# Designing a nanobody against a GCN5-related N-acetyltransferase

A glutamine sits in a loop just ahead of a helix in our target, a GCN5-related N-acetyltransferase from Terriglobus saanensis. Its side chain offers a binder both a short hydrocarbon stretch to lean on and an amide for hydrogen bonding.

Target sequence: MIRRAVLGDIEAMRELATEAKEAPHWLEADYRALVEVGVSGVAEIEGVLAGFICGRVLLPGLEAELESIVVAKKYRRQGVGKALSDWLLHAIAAKEVRLEVRESNAAARSMYRAMGFEDVGLRRGYYSQPVEDAILMLRTDVSR

Starting nanobody (VHH): EVQLVESGGGLVQAGGSLRLSCVASGIISDDNVLAWYRQPPGNERDWVATIGDKIILYADSVKGRFTVSRDNAKNTLYLQMNSLEPEDTATYYCWDDDRQIWGQGTLVTVSS

The two are predicted to dock like this:
């Protein structure tokens, strides 16, 4: 099941993030803000968190940002990432959604293109550990 | 090249049931990630359910009413839709994540 994240999910979300090199090193307060004020979801399988997604509303109904998506290693390549992303797009209901992704992350970039995201820029040296450029992507919801 | 063909759509009254099928022209197996999406009239395509090797995921809006399954011997993905509501009216599409292909869709209309 994919459902909206609640404060009780934050501990499990942070534990999942420690497993993923691409995940942000956020504080508990950052997770709390994304759960309470943003739009965040979790994928739950047999009572275990299989992944999560966090989005931030920049301008209600107009602009939003996909902040992070993390899928547990055990559940990768089973469609969890795409399902979480599609859930977020529906739930956040913004005219425009943007994101940053590691240039080397071909799988995520391919998935986002299939969802209607387009490359719109590049930020050199945006990521660390290792240092890597970010591809900026934008999706516009034409029905809005 | 593999193609997906949906069928089983139609007109049904609220509270009714339909079973959709998606037949693949190629082999599908438990290792394939398959999904159902729907596109309500005038709206974008929304995710409904995903079935992988050992996992099944549902959107919150259909949980408990819809059941996804597959029959690998027939290369077929199913969506059982119960307790249908007018907001379930949409064109339903199957998706093969491994091949990155869509079916052509089957229309479901739920009348009040």
């Amino acid at each position: 099941m994919i459902r909206r994240a609640v404060l009780g999910d934050i501990e499990a979300m942070r534990e999942l993030a420690t497993e993923a090199k691409e995940a942000p090193h956020w504080l508990e307060a950052d997770y709390r803000a994304l759960v309470e004020v943003g739009v965040s979801g979790v994928a739950e399988i047999e009572g275990v968190l299989a992944g999560f997604i966090c989005g931030r509303v920049l301008l209600p109904g107009l602009e939003a940002e996909l902040e992070s998506i993390v899928v547990a290693k055990k559940y990768r390549r089973q469609g969890v990432g795409k399902a979480l992303s599609d859930w977020l797009l529906h739930a956040i209901a913004a005219k425009e959604v943007r994101l940053e992704v590691r240039e080397s992350n071909a799988a995520a970039r391919s998935m986002y293109r299939a969802m209607g995201f387009e490359d719109v820029g590049l930020r050199r040296g945006y990521y660390s550990q290792p240092v890597e450029d970010a591809i900026l992507m934008l999706r516009t919801d034409v029905s809005r | 090249e593999v193609q997906l063909v949906e069928s089983g759509g139609g007109l049904v009254q609220a509270g009714g049931s339909l079973r959709l099928s998606c037949v693949a022209s190629g082999i599908i197996s438990d290792d394939n990630v398959l999904a159902w999406y729907r596109q309500p009239p005038g709206n974008e395509r929304d995710w409904v359910a995903t079935i992988g090797d050992k996992i099944i995921l549902y959107a919150d809006s259909v949980k408990g009413r819809f059941t996804v399954s597959r029959d690998n011997a027939k290369n077929t993905l199913y969506l059982q839709m119960n307790s249908l509501e007018p907001e379930d009216t949409a064109t339903y599409y199957c998706w093969d994540d491994d091949r990155q292909i869509w079916g052509q869709g089957t229309l479901v209309t739920v009348s009040s």

Numbering runs sequentially along each chain and follows no antibody scheme. All structures and binding effects here are predictions rather than measurements, and they may be mistaken.

At the start, that glutamine, target Q78, meets binder V33 in CDR1 and I55 in CDR2, two of the nanobody's variable loops. Binder I55 and L57 cover a hydrophobic patch around target I45, while framework residues reach the helix carrying target K82, A83 and D86. Each mutant is built from and compared with the working design, the best one so far.

## 1. T50G

Q: What happens when T50G removes a small side chain from the binder's CDR2?

A: The mutation is computed to be strongly unfavorable. T50 only grazes target Q78, G79 and A83, yet the glycine mutant has no reliable predicted placement. Such light contacts hardly explain the loss, though glycine may loosen the strand. T50 stays.

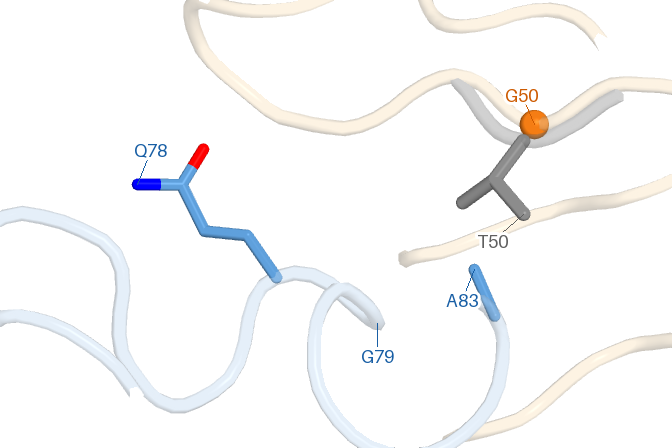
T50G is overlaid on the earlier pose near target Q78, G79 and A83, with the old side chain gray, the new residue orange and target residues blue. In every panel, a dashed line is a polar contact in that particular model; some don't hold up in repeat predictions, and the text doesn't count them.

## 2. D53E and Y58S

Q: How does CDR2 respond to a longer acid, D53E, together with the loss of a ring, Y58S?

A: The pair is computed to be favorable, and both mutations enter the working design. Binder residue 53 brushes target Q78 before and after. S58 keeps the main-chain hydrogen bond that Y58 makes with the backbone of target I2, a bond that needs no ring. These unchanged contacts do not explain the gain, and neither mutation can be credited alone.

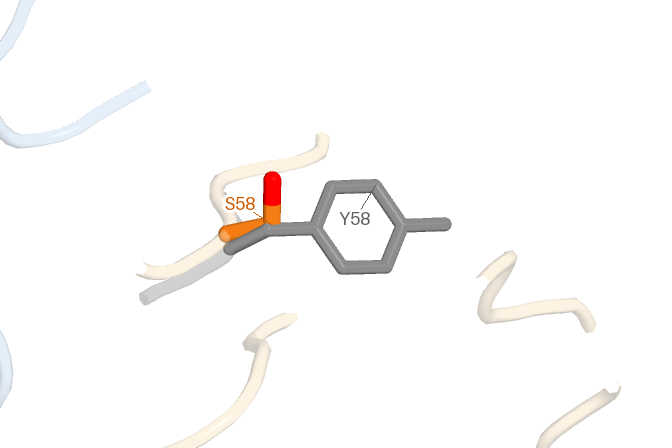
Y58S is shown with no target residue near enough to draw.

## 3. V33P

Q: What does a proline, introduced by V33P, do in CDR1?

A: It is computed to be favorable and is carried forward. Where valine rests against target Q78, proline lies against both Q78 and G79. Glycine has no side chain, so a compact ring can plausibly settle close to this stretch of backbone.

Elsewhere, binder T50 now presses on target G79 and binder D60 on target M1. Hydrogen bonds are lost between binder D46 and target H90, and between the backbones of binder D60 and target I2.

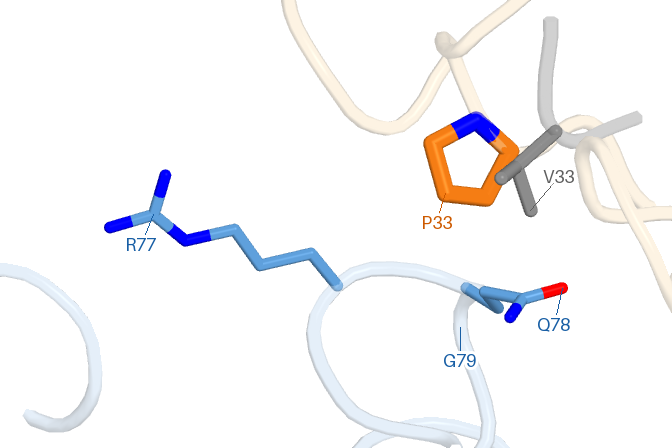
V33P appears beside target R77, Q78 and G79.

## 4. L57R and S58L

Q: What if L57R adds a charge to CDR2 while S58L adds a hydrophobic neighbor?

A: Together they are computed to be strongly unfavorable, and both are dropped. L57 nestles among target M1, A43, I45 and V80, and S58 pairs with the backbone of target I2. The mutant cannot be placed with confidence. Burying arginine in a nonpolar patch is a likely cause, but S58L may contribute.

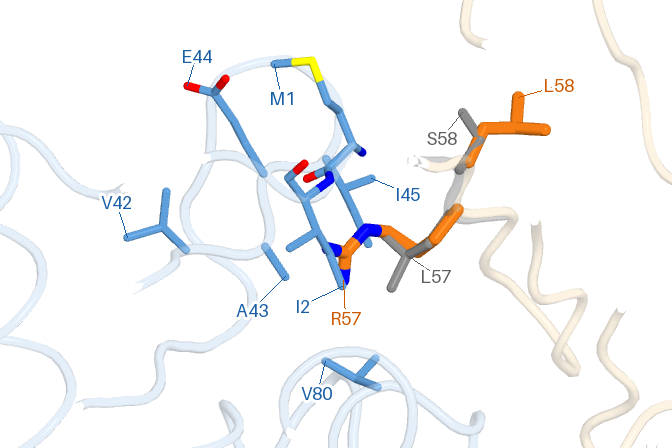
L57R and S58L are laid onto the earlier pose near target M1, I2, A43, I45 and V80.

## 5. I55L

Q: Does moving a side-chain branch with I55L matter in CDR2?

A: The swap is computed to be roughly neutral, so I55 remains. Both residues contact target I45, Y75 and Q78. Leucine also reaches target V80 but lacks isoleucine's backbone hydrogen bond to Q78, and these differences may offset each other.

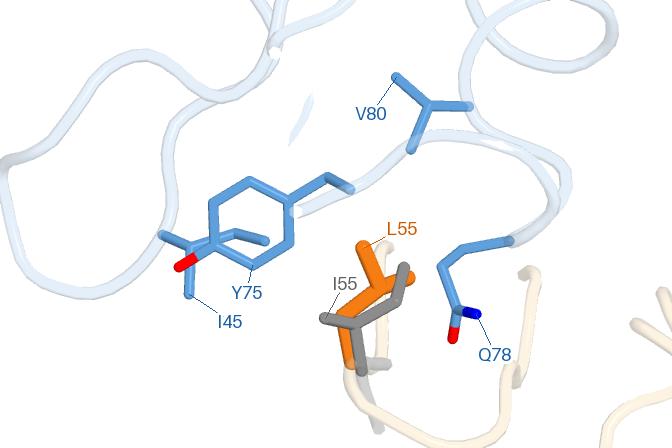
I55L is drawn with target I45, Y75, Q78 and V80.

## 6. I55E

Q: How does an acid fare at the same position, in I55E?

A: This mutant is computed to be highly unfavorable and is set aside. Isoleucine's fit against target I45, Y75 and Q78 gives way to an uncertain binding arrangement. Since leucine is tolerated, the position probably needs a nonpolar side chain. Glutamate would have to shed water with little in return.

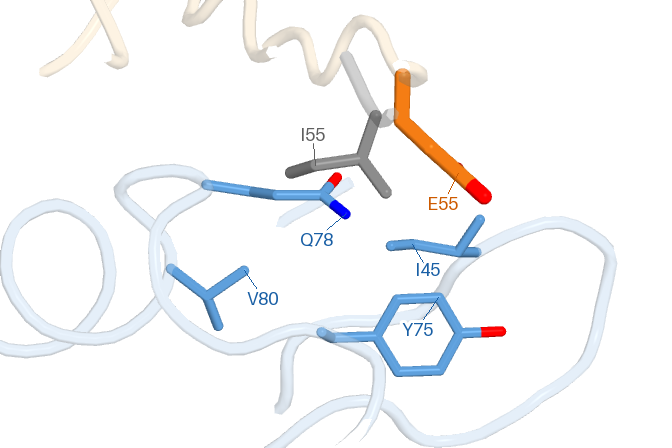
Target I45, Y75, Q78 and V80 are shown around I55E.

## 7. T50N

Q: What comes of exchanging one polar CDR2 residue for another with T50N?

A: The exchange is computed to be strongly unfavorable, and threonine is kept. T50 sits against target G79 in the working design, whereas asparagine yields no dependable model of the complex. With glycine also faring poorly, threonine's size and strand-favoring branched shape may be what matters.

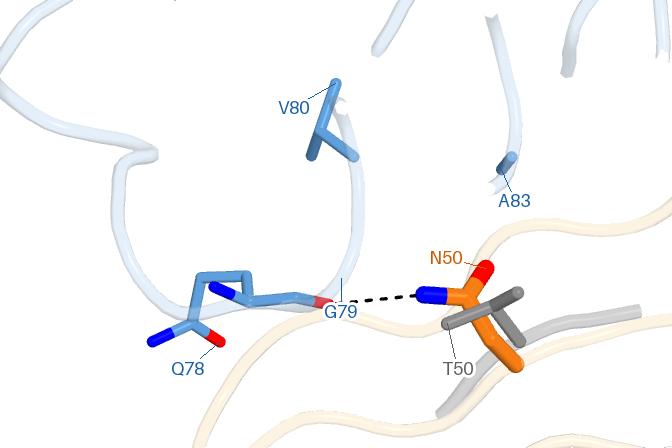
T50N is shown near target Q78, G79, V80 and A83.

## 8. P33S

Q: What happens when P33S trades the CDR1 ring for a hydroxyl-bearing side chain?

A: The trade is computed to be unfavorable by a wide margin, so P33 stays. Serine still contacts target Q78 and forms hydrogen bonds to the backbone of R77 and Q78, while binder D46 regains its bond to target H90. Proline's contact with target G79 disappears, however. The new bonds apparently cannot replace the ring's fit or rigidity, perhaps because polar groups already bond well with water.

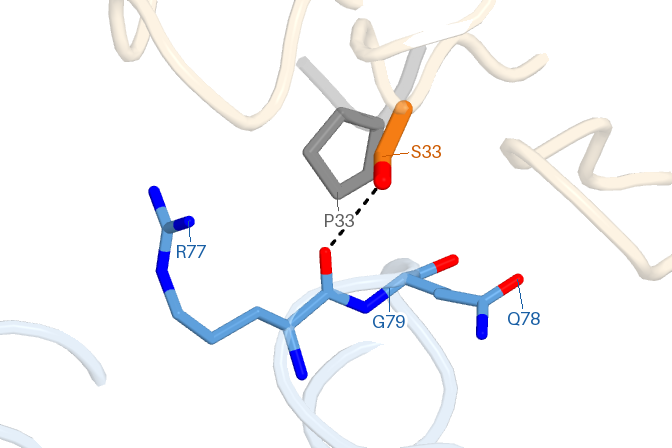
P33S appears alongside target R77, Q78 and G79.

## 9. P33E

Q: How does a longer, charged side chain do there, with P33E?

A: It is computed to be strongly unfavorable and is not kept. Proline lies against target Q78 and G79, but no trustworthy placement emerges with glutamate. Although target R76 and R77 are nearby, opposite charge does not seem to make up for a poor fit.

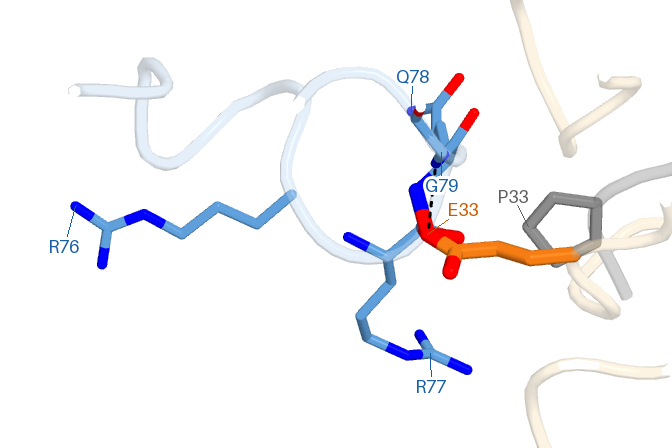
P33E is drawn with target R76, R77, Q78 and G79.

## 10. P33G and S58I

Q: What is the effect of combining P33G in CDR1 with S58I in CDR2?

A: The combination is computed to be very unfavorable, leaving the working design unchanged. Without a reliable complex, neither the contact with target Q78 and G79 nor the backbone bond to target I2 can be traced. Losing proline could be enough, judging by the single mutants, so the effect of S58I is unknown.

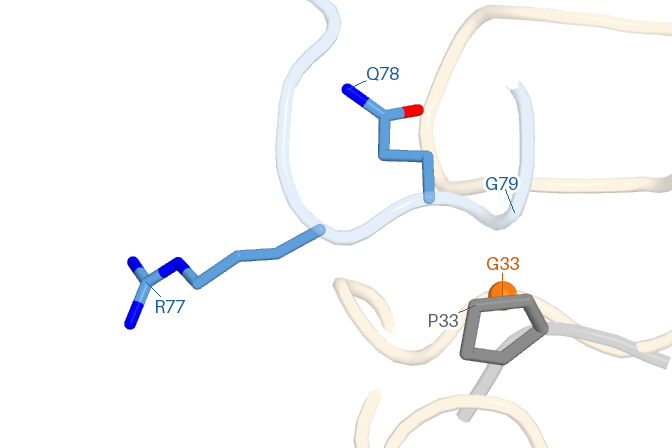
P33G is shown next to target R77, Q78 and G79.

## 11. P33L

Q: What does the hydrophobic side chain of P33L bring to CDR1?

A: Leucine is computed to be strongly unfavorable, and proline is retained. The close approach to target Q78 and G79 is replaced by an unresolved arrangement. Valine supports a modelled complex here and proline improves on it, which suggests that the residue must be compact as well as nonpolar.

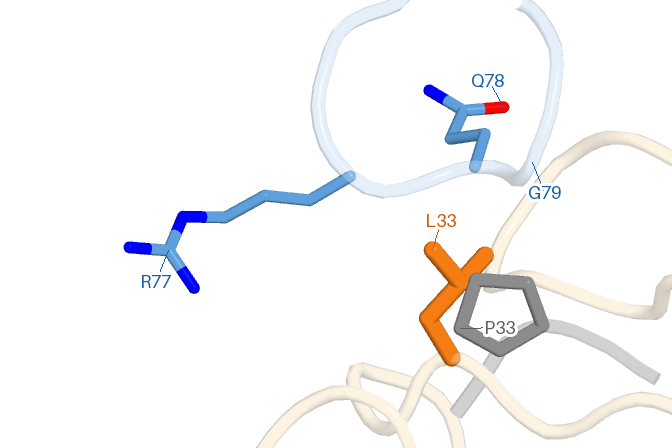
P33L is superimposed on the earlier pose by target R77, Q78 and G79.

## 12. I55P and S58N

Q: How does CDR2 take a proline, I55P, paired with S58N?

A: The pair is computed to be highly unfavorable and is discarded. I55 contacts target I45, Y75 and Q78, and the backbones of I55 and S58 bond to target Q78 and I2, respectively. The mutant finds no convincing position. Proline restricts the backbone and lacks an amide hydrogen, so it may disrupt this loop, though its effect cannot be separated from that of S58N.

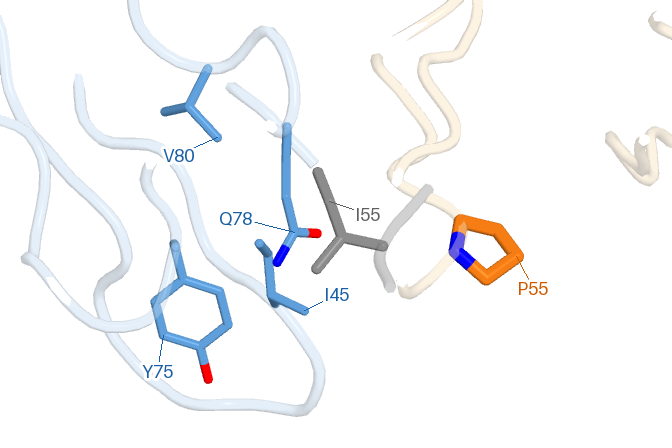
I55P appears with target I45, Y75, Q78 and V80.

## 13. K54I and I56T

Q: What follows when K54I removes a charge from CDR2 and I56T adds a hydroxyl?

A: The result is computed to be favorable, and both join the working design. I54 keeps lysine's backbone hydrogen bond to target Q78 and adds packing against it. Binder residue 56 makes no lasting target contact in either form, and binder D60 recovers its backbone bond with target I2. Closer packing around Q78 is a plausible contributor, but neither mutation is tested alone.

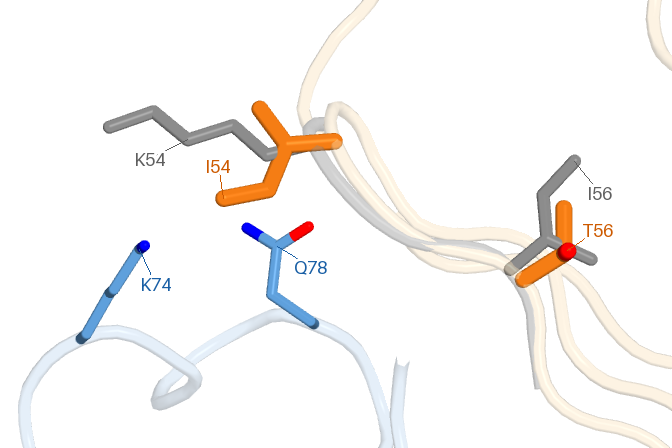
K54I and I56T are shown with target K74 and Q78.

## 14. G52S

Q: What happens when G52S gives a CDR2 glycine a small polar side chain?

A: The mutation is computed to be unfavorable, so G52 stays. Glycine only skims target Q78, while serine presses against it and forms a hydrogen bond. Meanwhile, binder E53 and I54 lose their backbone bonds to Q78. Serine may compete for the glutamine or reshape the turn that holds it.

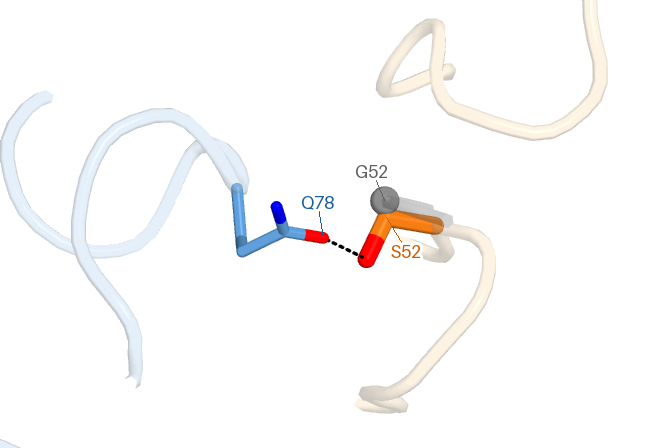
G52S is drawn beside target Q78.

## 15. P33L

Q: How does P33L behave now that the working design carries I54 and T56?

A: Once again it is computed to be strongly unfavorable, and P33 remains. Proline still meets target Q78 and G79, and leucine still gives no credible complex. The CDR2 mutations do not appear to relax the preference for a compact residue.

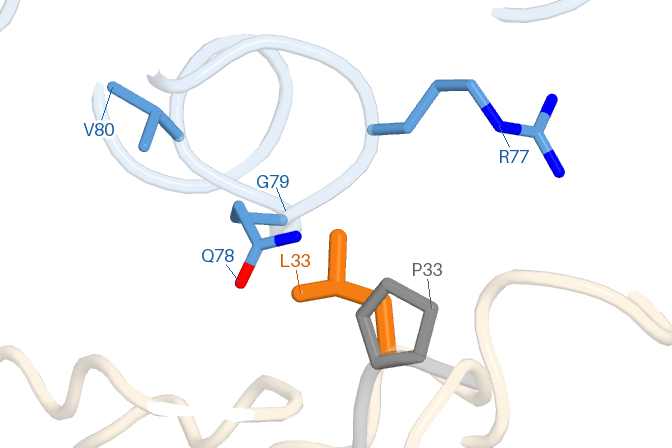
P33L is overlaid on the earlier pose near target R77, Q78, G79 and V80.

## 16. A59V

Q: What does a little more bulk at the end of CDR2 do, in A59V?

A: Valine is computed to be favorable and is adopted. Alanine lightly touches target I2, and valine brushes both I2 and W87. It may cover a little more nonpolar surface, though such faint contacts offer only a tentative explanation.

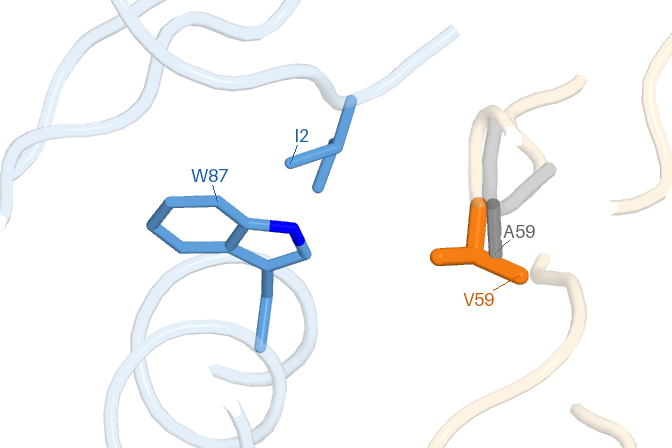
A59V is shown with target I2 and W87.

## The final design

The best design carries V33P, D53E, K54I, I56T, Y58S and A59V. It is computed to be far more favorable than the start, and its interface is predicted with confidence.

Final sequence: EVQLVESGGGLVQAGGSLRLSCVASGIISDDNPLAWYRQPPGNERDWVATIGEIITLSVDSVKGRFTVSRDNAKNTLYLQMNSLEPEDTATYYCWDDDRQIWGQGTLVTVSS

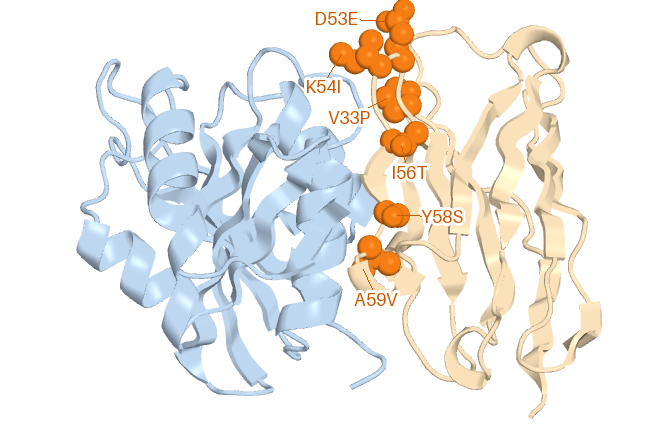
The whole final complex shows the target in pale blue and the binder in pale orange, with side chains that differ from the start as orange spheres.

## What this target wants from a binder

Around target Q78 and G79, the predictions favor a close fit: proline at binder position 33, threonine at 50 and glycine at 52, with the backbones of E53 and I54 bonding to Q78. On the patch around target I45, they favor aliphatic side chains, with isoleucine or leucine at binder position 55 and leucine at 57. Binder S58 and D60 hold target I2 through backbone bonds, and valine is preferred to alanine between them.

The rest of the modelled interface is not tested by mutation. Binder Y37 hydrogen-bonds to target K82 and D86, binder W47 covers target I2 and A83, and binder W95 leans on target K82. Binder E44 forms a salt bridge with target R139, despite the like charge of target D141 nearby. Binder D46 bonds to target H90, and binder K63 rests on target M1.

The predictions argue against replacing binder P33 or T50 and against an acid at 55. Less certainly, because they come in paired mutations, arginine at 57 and proline at 55 are disfavored too. Above all, the predictions favor preserving close packing and backbone hydrogen bonds over adding side-chain hydrogen bonds at their expense.